# Editing a nanobody against a Roadblock/LAMTOR2 domain

The target is a Roadblock/LAMTOR2 domain-containing protein, possibly just one domain of it, and the binder is a 116-residue nanobody.

Target sequence: MPGIDECLLEAMRLPGARGAALVDWTSGLALGSVGEFPGGDAEAAATEAAELARLAAEQRAFAPEHPNSPESPGSSAADDGHSVEDLIISNRDSYHLLRFVRTDFDSSVFLHVWLGRRDGNLALARIRLEEMAGKLVLG

Starting nanobody: QVQLQESGGGLVQPGGSLRLSCAASGDISSIDMEGWYRQSPGKQRELVATIFKDGKIAHVYSVKGRFTISRENAKNAWYLQMNSLKPEDTGVYYCHALFDDDTESWGQGTQVTVSS

Structure prediction before any mutation:
């Protein structure tokens, strides 16, 4: 099972990839970081990305589509690791992808990839980040 | 398969410099990325730096600005220039190659020791 460094290097193989990090949004700290980030400050980028990820995970506006049922209320599904799979920010010349990493016991981390828009492929990146998040082993 | 051989390790004072070399033998045309890893005693092997086929470079944050990876295709070699060395940089350094088919090659490792 690939560890953090191997996962981040795999993310850097994506066309157009400029930087990649694994971030814990409860602490705002990067567990690992490679490549470039805007402003050249990977720690500041991790803190800012963590705030956005936490907000996206907590917003009811993005709750699951399934209606509340007697045995499975929608709020419980959202609370049990939230329904948001990724967050994509499209800039004029780049993308930022935040892919939540889901495990049975830990859902506080996400993969962040900064991708050039002209030489990147957003659809490919989404598929590959899902695969990477599924393979990642923490600790 | 491609074989990798490191050289350039040794004992150095804090603040000093070392240059590690990795020589590859065999067909390197399918290498997708060349890199350096290190392993401190009692710890897992960790990435230090990688250079990709297209020339893109990735360093881990802790060595950015101090270490520089470079590649010399004519000699089938890549290098790690390590400046401003600190005691926490002590460890065994391995060169690494990942191929287009996701197979990989590792060197045997070279010891770097930073102490006064």
């Amino acid at each position: 099972m690939p560890g953090i460094d191997e996962c981040l290097l795999e993310a850097m193989r994506l066309p157009g990839a400029r930087g990649a990090a694994l971030v814990d949004w409860t602490s705002g700290l990067a567990l690992g970081s490679v490549g470039e980030f805007p402003g050249g400050d990977a720690e500041a980028a991790a803190t800012e990305a963590a705030e956005l990820a936490r907000l996206a995970a907590e917003q009811r506006a993005f709750a699951p589509e399934h209606p509340n049922s007697p045995e499975s209320p929608g709020s419980s599904a959202a609370d049990d690791g939230h329904s948001v799979e990724d967050l994509i920010i499209s800039n004029r010349d780049s993308y930022h992808l935040l892919r939540f990493v889901r495990t049975d016991f830990d859902s506080s981390v996400f993969l962040h990839v900064w991708l050039g828009r002209r030489d990147g492929n957003l659809a490919l990146a989404r598929i590959r980040l899902e695969e990477m998040a599924g393979k990642l082993v923490l600790g | 398969q491609v074989q990798l051989q490191e050289s350039g390790g040794g004992l150095v004072q804090p603040g000093g410099s070392l240059r590690l070399s990795c020589a590859a033998s065999g067909d390197i045309s399918s290498i997708d990325m060349e890199g350096w890893y290190r392993q401190s005693p009692g710890k897992q092997r960790e990435l230090v730096a990688t250079i990709f086929k297209d020339g893109k470079i990735a360093h881990v944050y802790s060595v950015k600005g101090r270490f520089t990876i470079s590649r010399e295709n004519a000699k089938n070699a890549w290098y790690l220039q390590m400046n401003s060395l600190k005691p926490e940089d002590t460890g065994v350094y391995y060169c690494h190659a990942l191929f287009d088919d996701d197979t990989e090659s590792w060197g045997q490792g070279t010891q770097v020791t930073v102490s006064s």

The target's site includes Asp5, Leu9, Met12, Arg13 and Ala42 in helices, Ser33 and Val34 in a strand, and loop residues such as Leu14 and Gly35. All structures and outcomes here are computed, and none has been checked by experiment.

Residues are numbered sequentially along each chain, not by an antibody scheme. Every edit is to the nanobody, and the starting design is the first running best.

## Mutant 1

Problem: What happens with Asp32 to Arg in CDR1 and His59 to Glu in CDR2?

Solution: The pair is predicted to be very harmful. Asp32 forms a salt bridge with target Arg13, while His59 only grazes target residues 33 to 35. The mutant has no reliable pose. Placing a positive charge beside Arg13 is a plausible cause, though Glu59 may contribute.

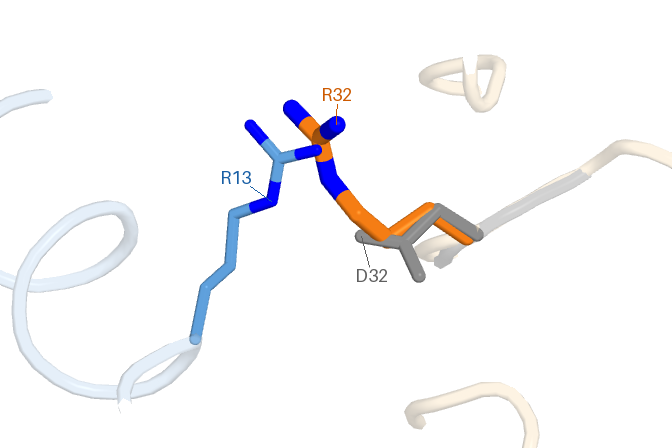
Asp32 to Arg near target Arg13, overlaid on the earlier pose, with the old side chain gray, the new one orange and target residues blue. In every panel, a dashed line is a polar contact in that particular model; only those that persist from model to model count as bonds in the text.

## Mutant 2

Problem: How do Lys56 to Tyr and Ala58 to Asp, both in CDR2, fare?

Solution: They come out far behind in the prediction. Both original residues rest against target Met12, and Lys56 also hydrogen-bonds to its backbone. The model cannot place the mutant with confidence. Tyrosine lacks lysine's flexible reach, and aspartate brings charge to a nonpolar patch, so either could be responsible.

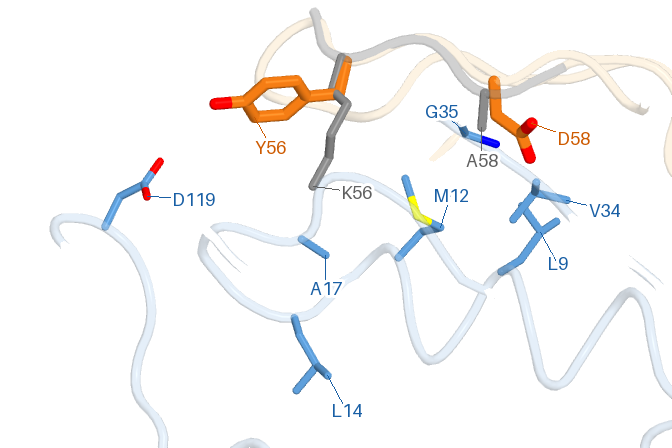
Lys56 to Tyr and Ala58 to Asp, overlaid on the earlier pose near target Leu9, Met12 and Val34.

## Mutant 3

Problem: What follows from Phe52 to Ile in CDR2 and Asp102 to His in CDR3?

Solution: The prediction puts this mutant far behind. Phe52 lies against target Met12 and Arg13, and Asp102 forms a salt bridge with Arg13. No dependable pose emerges, perhaps because Arg13 loses a flat ring and a negative partner at once.

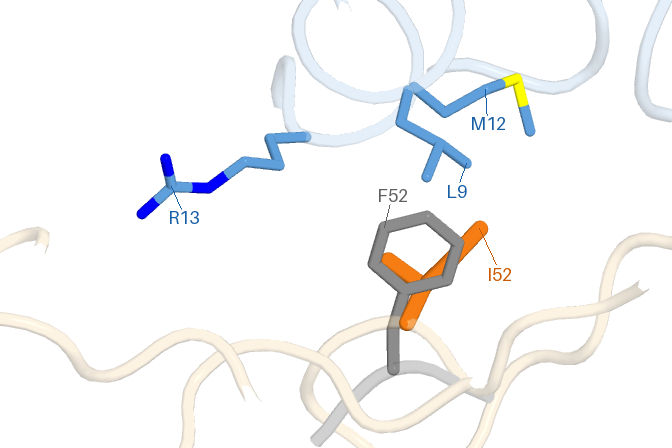
Phe52 to Ile, overlaid on the earlier pose beside target Leu9, Met12 and Arg13.

## Mutant 4

Problem: What does Asp100 to Glu in CDR3 do?

Solution: It is predicted to be harmless, with no real gain. Neither acid makes steady contact with the target. Framework Lys64 gains a hydrogen bond to the backbone of target Gly40, but the starting design remains the running best.

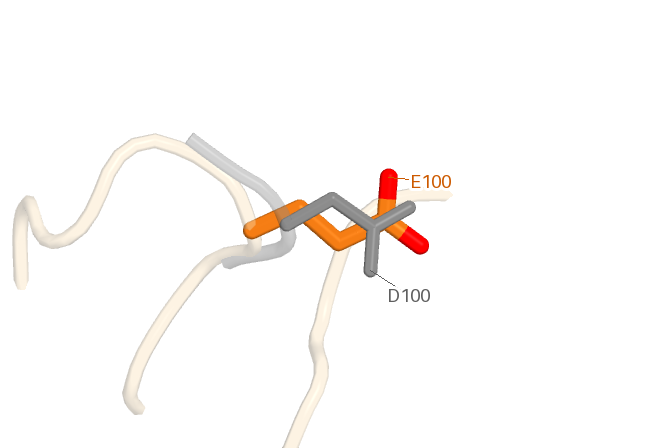
Asp100 to Glu, with no target residue close enough to draw.

## Mutant 5

Problem: What is the effect of Glu34 to Ala in CDR1?

Solution: The edit is predicted to be helpful and is carried forward. Neither residue touches the target consistently. Elsewhere, binder Lys64 gains the bond to target Gly40, and binder Thr50 loses contact with target Leu9. These contacts do not explain the gain, since the same bond appears in mutant 4. Shedding a negative charge against an acidic target might help.

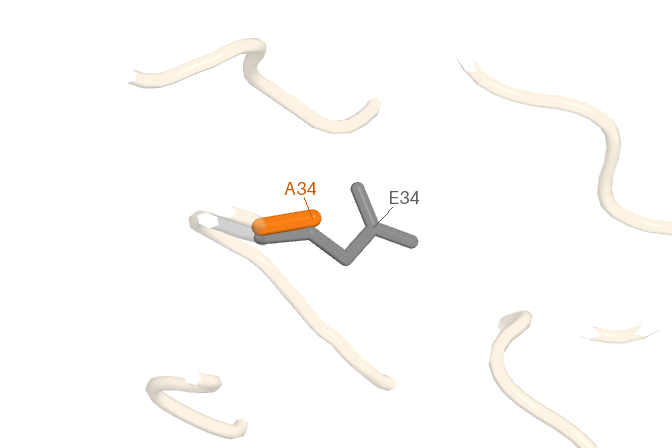
Glu34 to Ala, with no target residue within drawing range.

## Mutant 6

Problem: How does CDR3 respond to Leu98 to Ile and Phe99 to Tyr?

Solution: This mutant comes out ahead in the prediction and becomes the running best. Ile98 brushes target Arg13 as leucine does, and Tyr99 just reaches Arg13, whereas phenylalanine has no steady contact. So light a touch explains little, and neither edit can be credited alone.

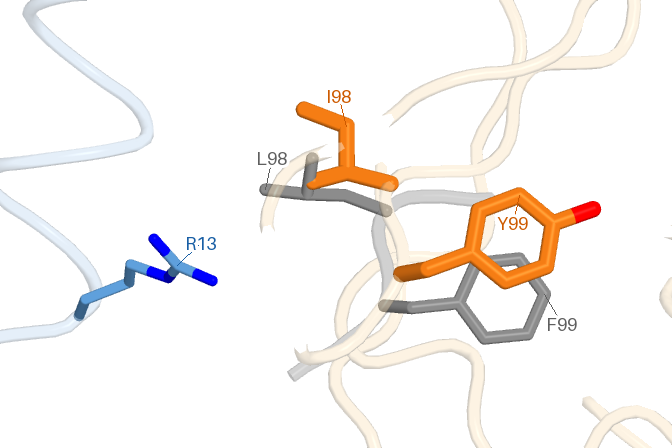
Leu98 to Ile and Phe99 to Tyr near target Arg13.

## Mutant 7

Problem: What comes of Lys56 to Phe and Ala58 to Val in CDR2?

Solution: The pair is predicted to be harmless overall, and the running best stays. Phe56 gives up lysine's hydrogen bonds to the backbone of target Met12 and Leu14 but lies against Met12 and Arg13. Val58 extends alanine's contact with Met12 to target Leu9 and Val34.

The pose also shifts. Binder Asp32 loses its salt bridge and nears the like charge of target Glu10. Binder Met33 moves from Arg13 to target Glu6 and Glu10, and framework Leu47 loses its backbone bond to target Asp5. Added nonpolar contact may offset the polar losses.

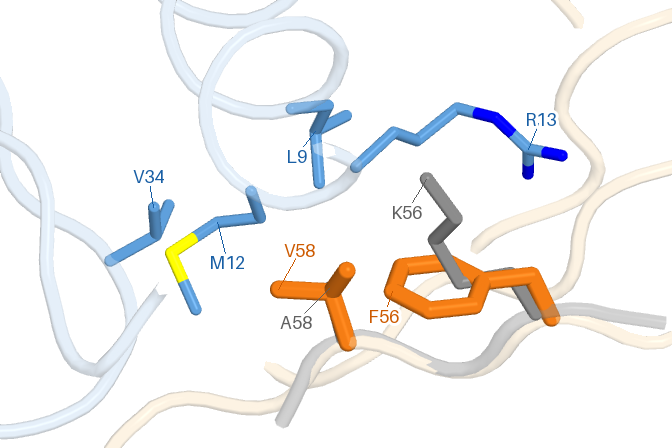
Lys56 to Phe and Ala58 to Val near target Leu9, Met12, Arg13 and Val34, with the old binder overlaid on the new pose.

## Mutant 8

Problem: What about Ile57 to Val and Ala58 to Gly in CDR2?

Solution: A large setback is predicted. Position 57 skims target Met12 with either residue. Gly58, however, loses alanine's contact with Met12 and only grazes target Val34 and Gly35. The missing methyl group and glycine's flexibility are likely causes, although the edit is not tested alone.

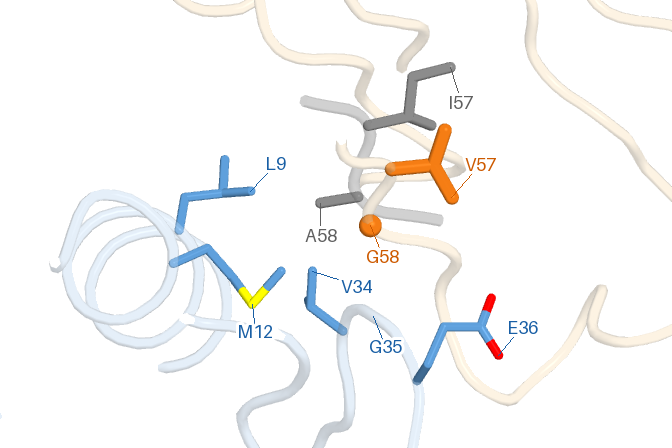
Ala58 to Gly and Ile57 to Val near target Met12, Val34 and Gly35.

## Mutant 9

Problem: Where do Tyr99 to Arg and Asp102 to Thr in CDR3 leave the design?

Solution: They leave it behind in the prediction. Tyr99's light touch on target Arg13 and Asp102's salt bridge both disappear, and neither new residue finds a steady partner. Framework Tyr61 gains a backbone hydrogen bond with target Ser33, apparently too little to compensate.

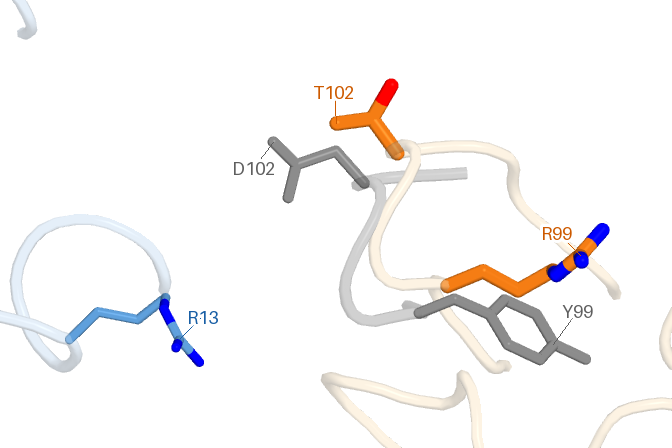
Asp102 to Thr and Tyr99 to Arg near target Arg13.

## Mutant 10

Problem: How do Ala58 to Ser and His59 to Ser in CDR2 perform?

Solution: Together they are predicted to be very harmful. In the running best, Ala58 sits against target Met12, and His59 shares a backbone hydrogen bond with target Gly35. The mutant's pose is uncertain. Serine could in principle keep that backbone bond, so suspicion leans toward the polar hydroxyl at 58.

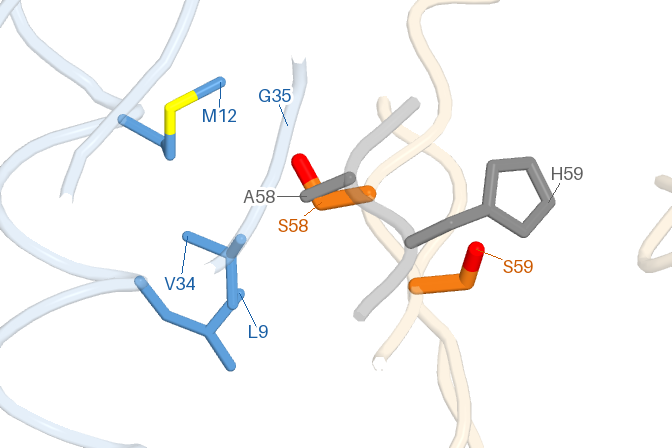
Ala58 to Ser and His59 to Ser near target Leu9, Met12, Val34 and Gly35.

## Mutant 11

Problem: What results from Ile98 to Val and Asp102 to Met in CDR3?

Solution: The mutant comes out behind in the prediction. Neither new residue holds a contact, so target Arg13 loses the light touch of Ile98 and the salt bridge from Asp102. Binder Met33 also leaves Arg13. Uncharged methionine cannot replace the acid, which probably accounts for some of the loss.

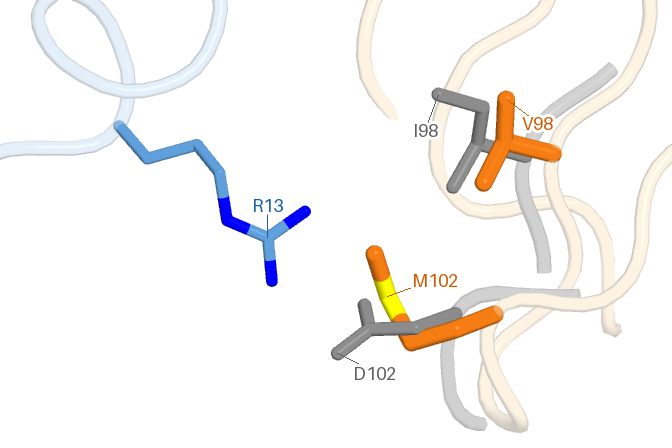
Asp102 to Met and Ile98 to Val near target Arg13.

## Mutant 12

Problem: What happens with Phe52 to Tyr in CDR2 and Asp102 to Gly in CDR3?

Solution: The combination is predicted to be harmful, so it is dropped. Tyr52 keeps the ring against target Met12 and Arg13, adds contact with target Leu9 and hydrogen-bonds to its backbone. Framework Tyr61 and Lys64 gain contacts with target Gly40 and Glu36, respectively. Gly102 forfeits the salt bridge to Arg13, which may outweigh these additions.

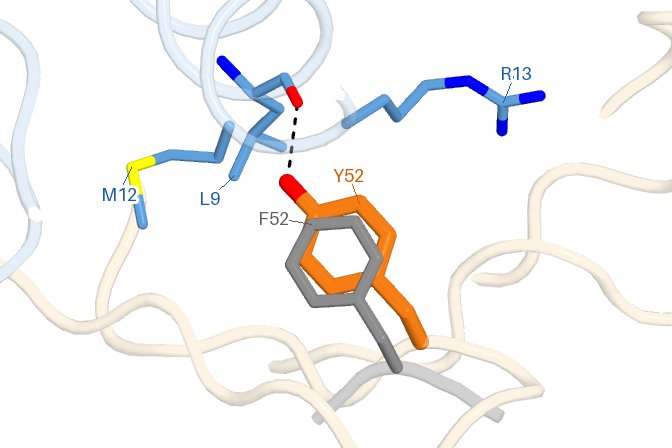
Phe52 to Tyr beside target Leu9, Met12 and Arg13.

## Mutant 13

Problem: How do Asp32 to Glu in CDR1 and Asp102 to Val in CDR3 fare?

Solution: The prediction places them behind the running best. Glu32 preserves its position's salt bridge with target Arg13, but Val102 loses touch with the target. Binder Phe52 reaches target Leu9, and the framework gains of mutant 12 recur. An acid at 32 seems unable to cover for a missing one at 102.

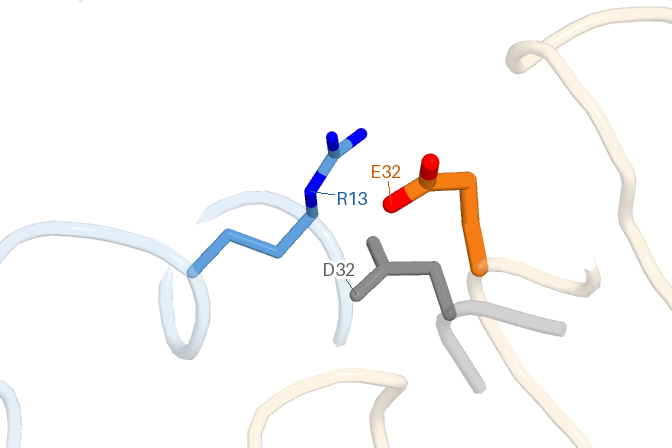
Asp32 to Glu beside target Arg13.

## Mutant 14

Problem: What is the effect of His59 to Gln in CDR2 and Asp100 to Phe in CDR3?

Solution: The pair is predicted to be helpful and joins the running best. Gln59 keeps the backbone bond with target Gly35. Phe100 lightly touches target Arg13, whereas aspartate has no steady contact. An aromatic ring can suit arginine's flat charged group, but this contact is too faint to settle which edit helps.

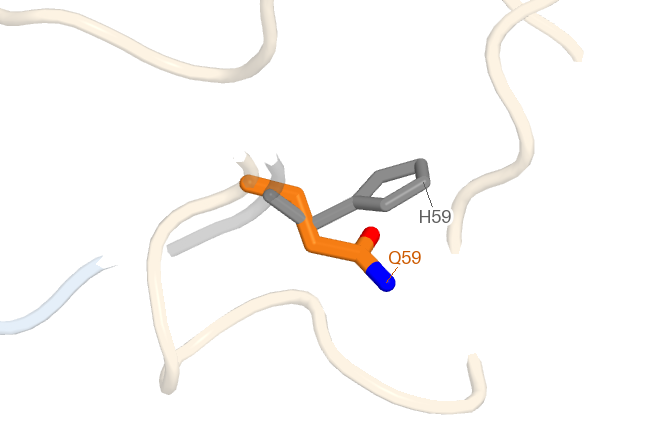
His59 to Gln, with no target residue near enough to show.

## Mutant 15

Problem: What follows from Gln59 to Tyr in CDR2 and Asp102 to Ser in CDR3?

Solution: This mutant comes out behind in the prediction. Tyr59 retains the backbone bond with target Gly35, while Ser102 loses the salt bridge to target Arg13. Binder Lys56 also stops resting against target Met12, and Lys64 loses its bond to target Gly40. The missing acid is again a likely contributor.

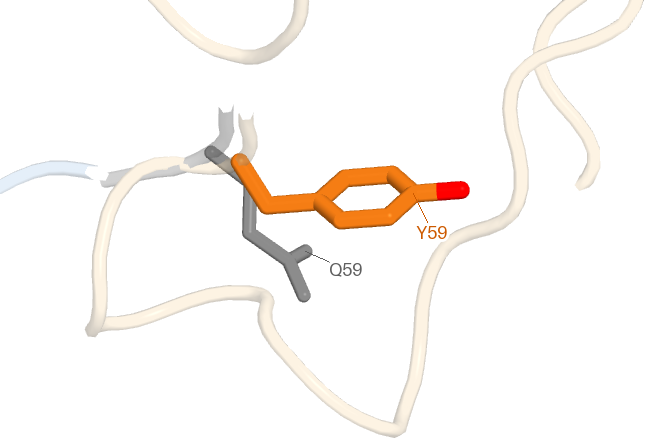
Gln59 to Tyr, with no target residue close enough to draw.

## The overall best

Mutant 14 is the overall best, far ahead of the start in the prediction and with a confidently modelled interface. It carries Glu34 to Ala, His59 to Gln, Leu98 to Ile, Phe99 to Tyr and Asp100 to Phe.

Final nanobody: QVQLQESGGGLVQPGGSLRLSCAASGDISSIDMAGWYRQSPGKQRELVATIFKDGKIAQVYSVKGRFTISRENAKNAWYLQMNSLKPEDTGVYYCHAIYFDDTESWGQGTQVTVSS

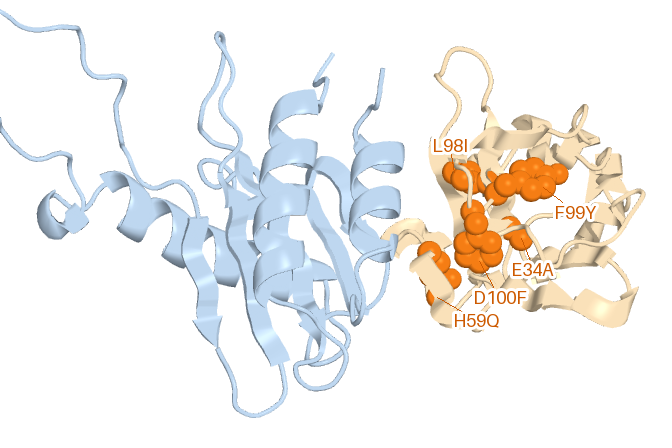
The final complex, with the target pale blue, the binder pale orange and side chains that differ from the start as orange spheres.

## What this target wants

The predictions favor surrounding target Arg13 with acids at binder positions 32 and 102, supported by Met33 and an aromatic ring at 52. Every mutant lacking Asp102 falls behind, although each also carries another edit.

Target Met12 appears to want a small nonpolar residue at binder position 58. Lys56 supplies hydrogen bonds to the target backbone at Met12, Leu14 and Ala17, though Phe56 with Val58 does about as well in a shifted pose. Position 59 bonds to target Gly35 through its backbone and keeps that bond as histidine, glutamine or tyrosine. The framework takes part too, with Leu47 on target Asp5 and Leu9, Tyr61 on Ala42 and Glu43, and Lys64 bonding to Gly40.

The predicted gains come from keeping these contacts while editing around them, with alanine at 34, Ile98 with Tyr99, and Gln59 with Phe100. Judging from paired edits, the predictions argue against arginine at 32, against aspartate, serine or glycine at 58, and against removing the acid at 102.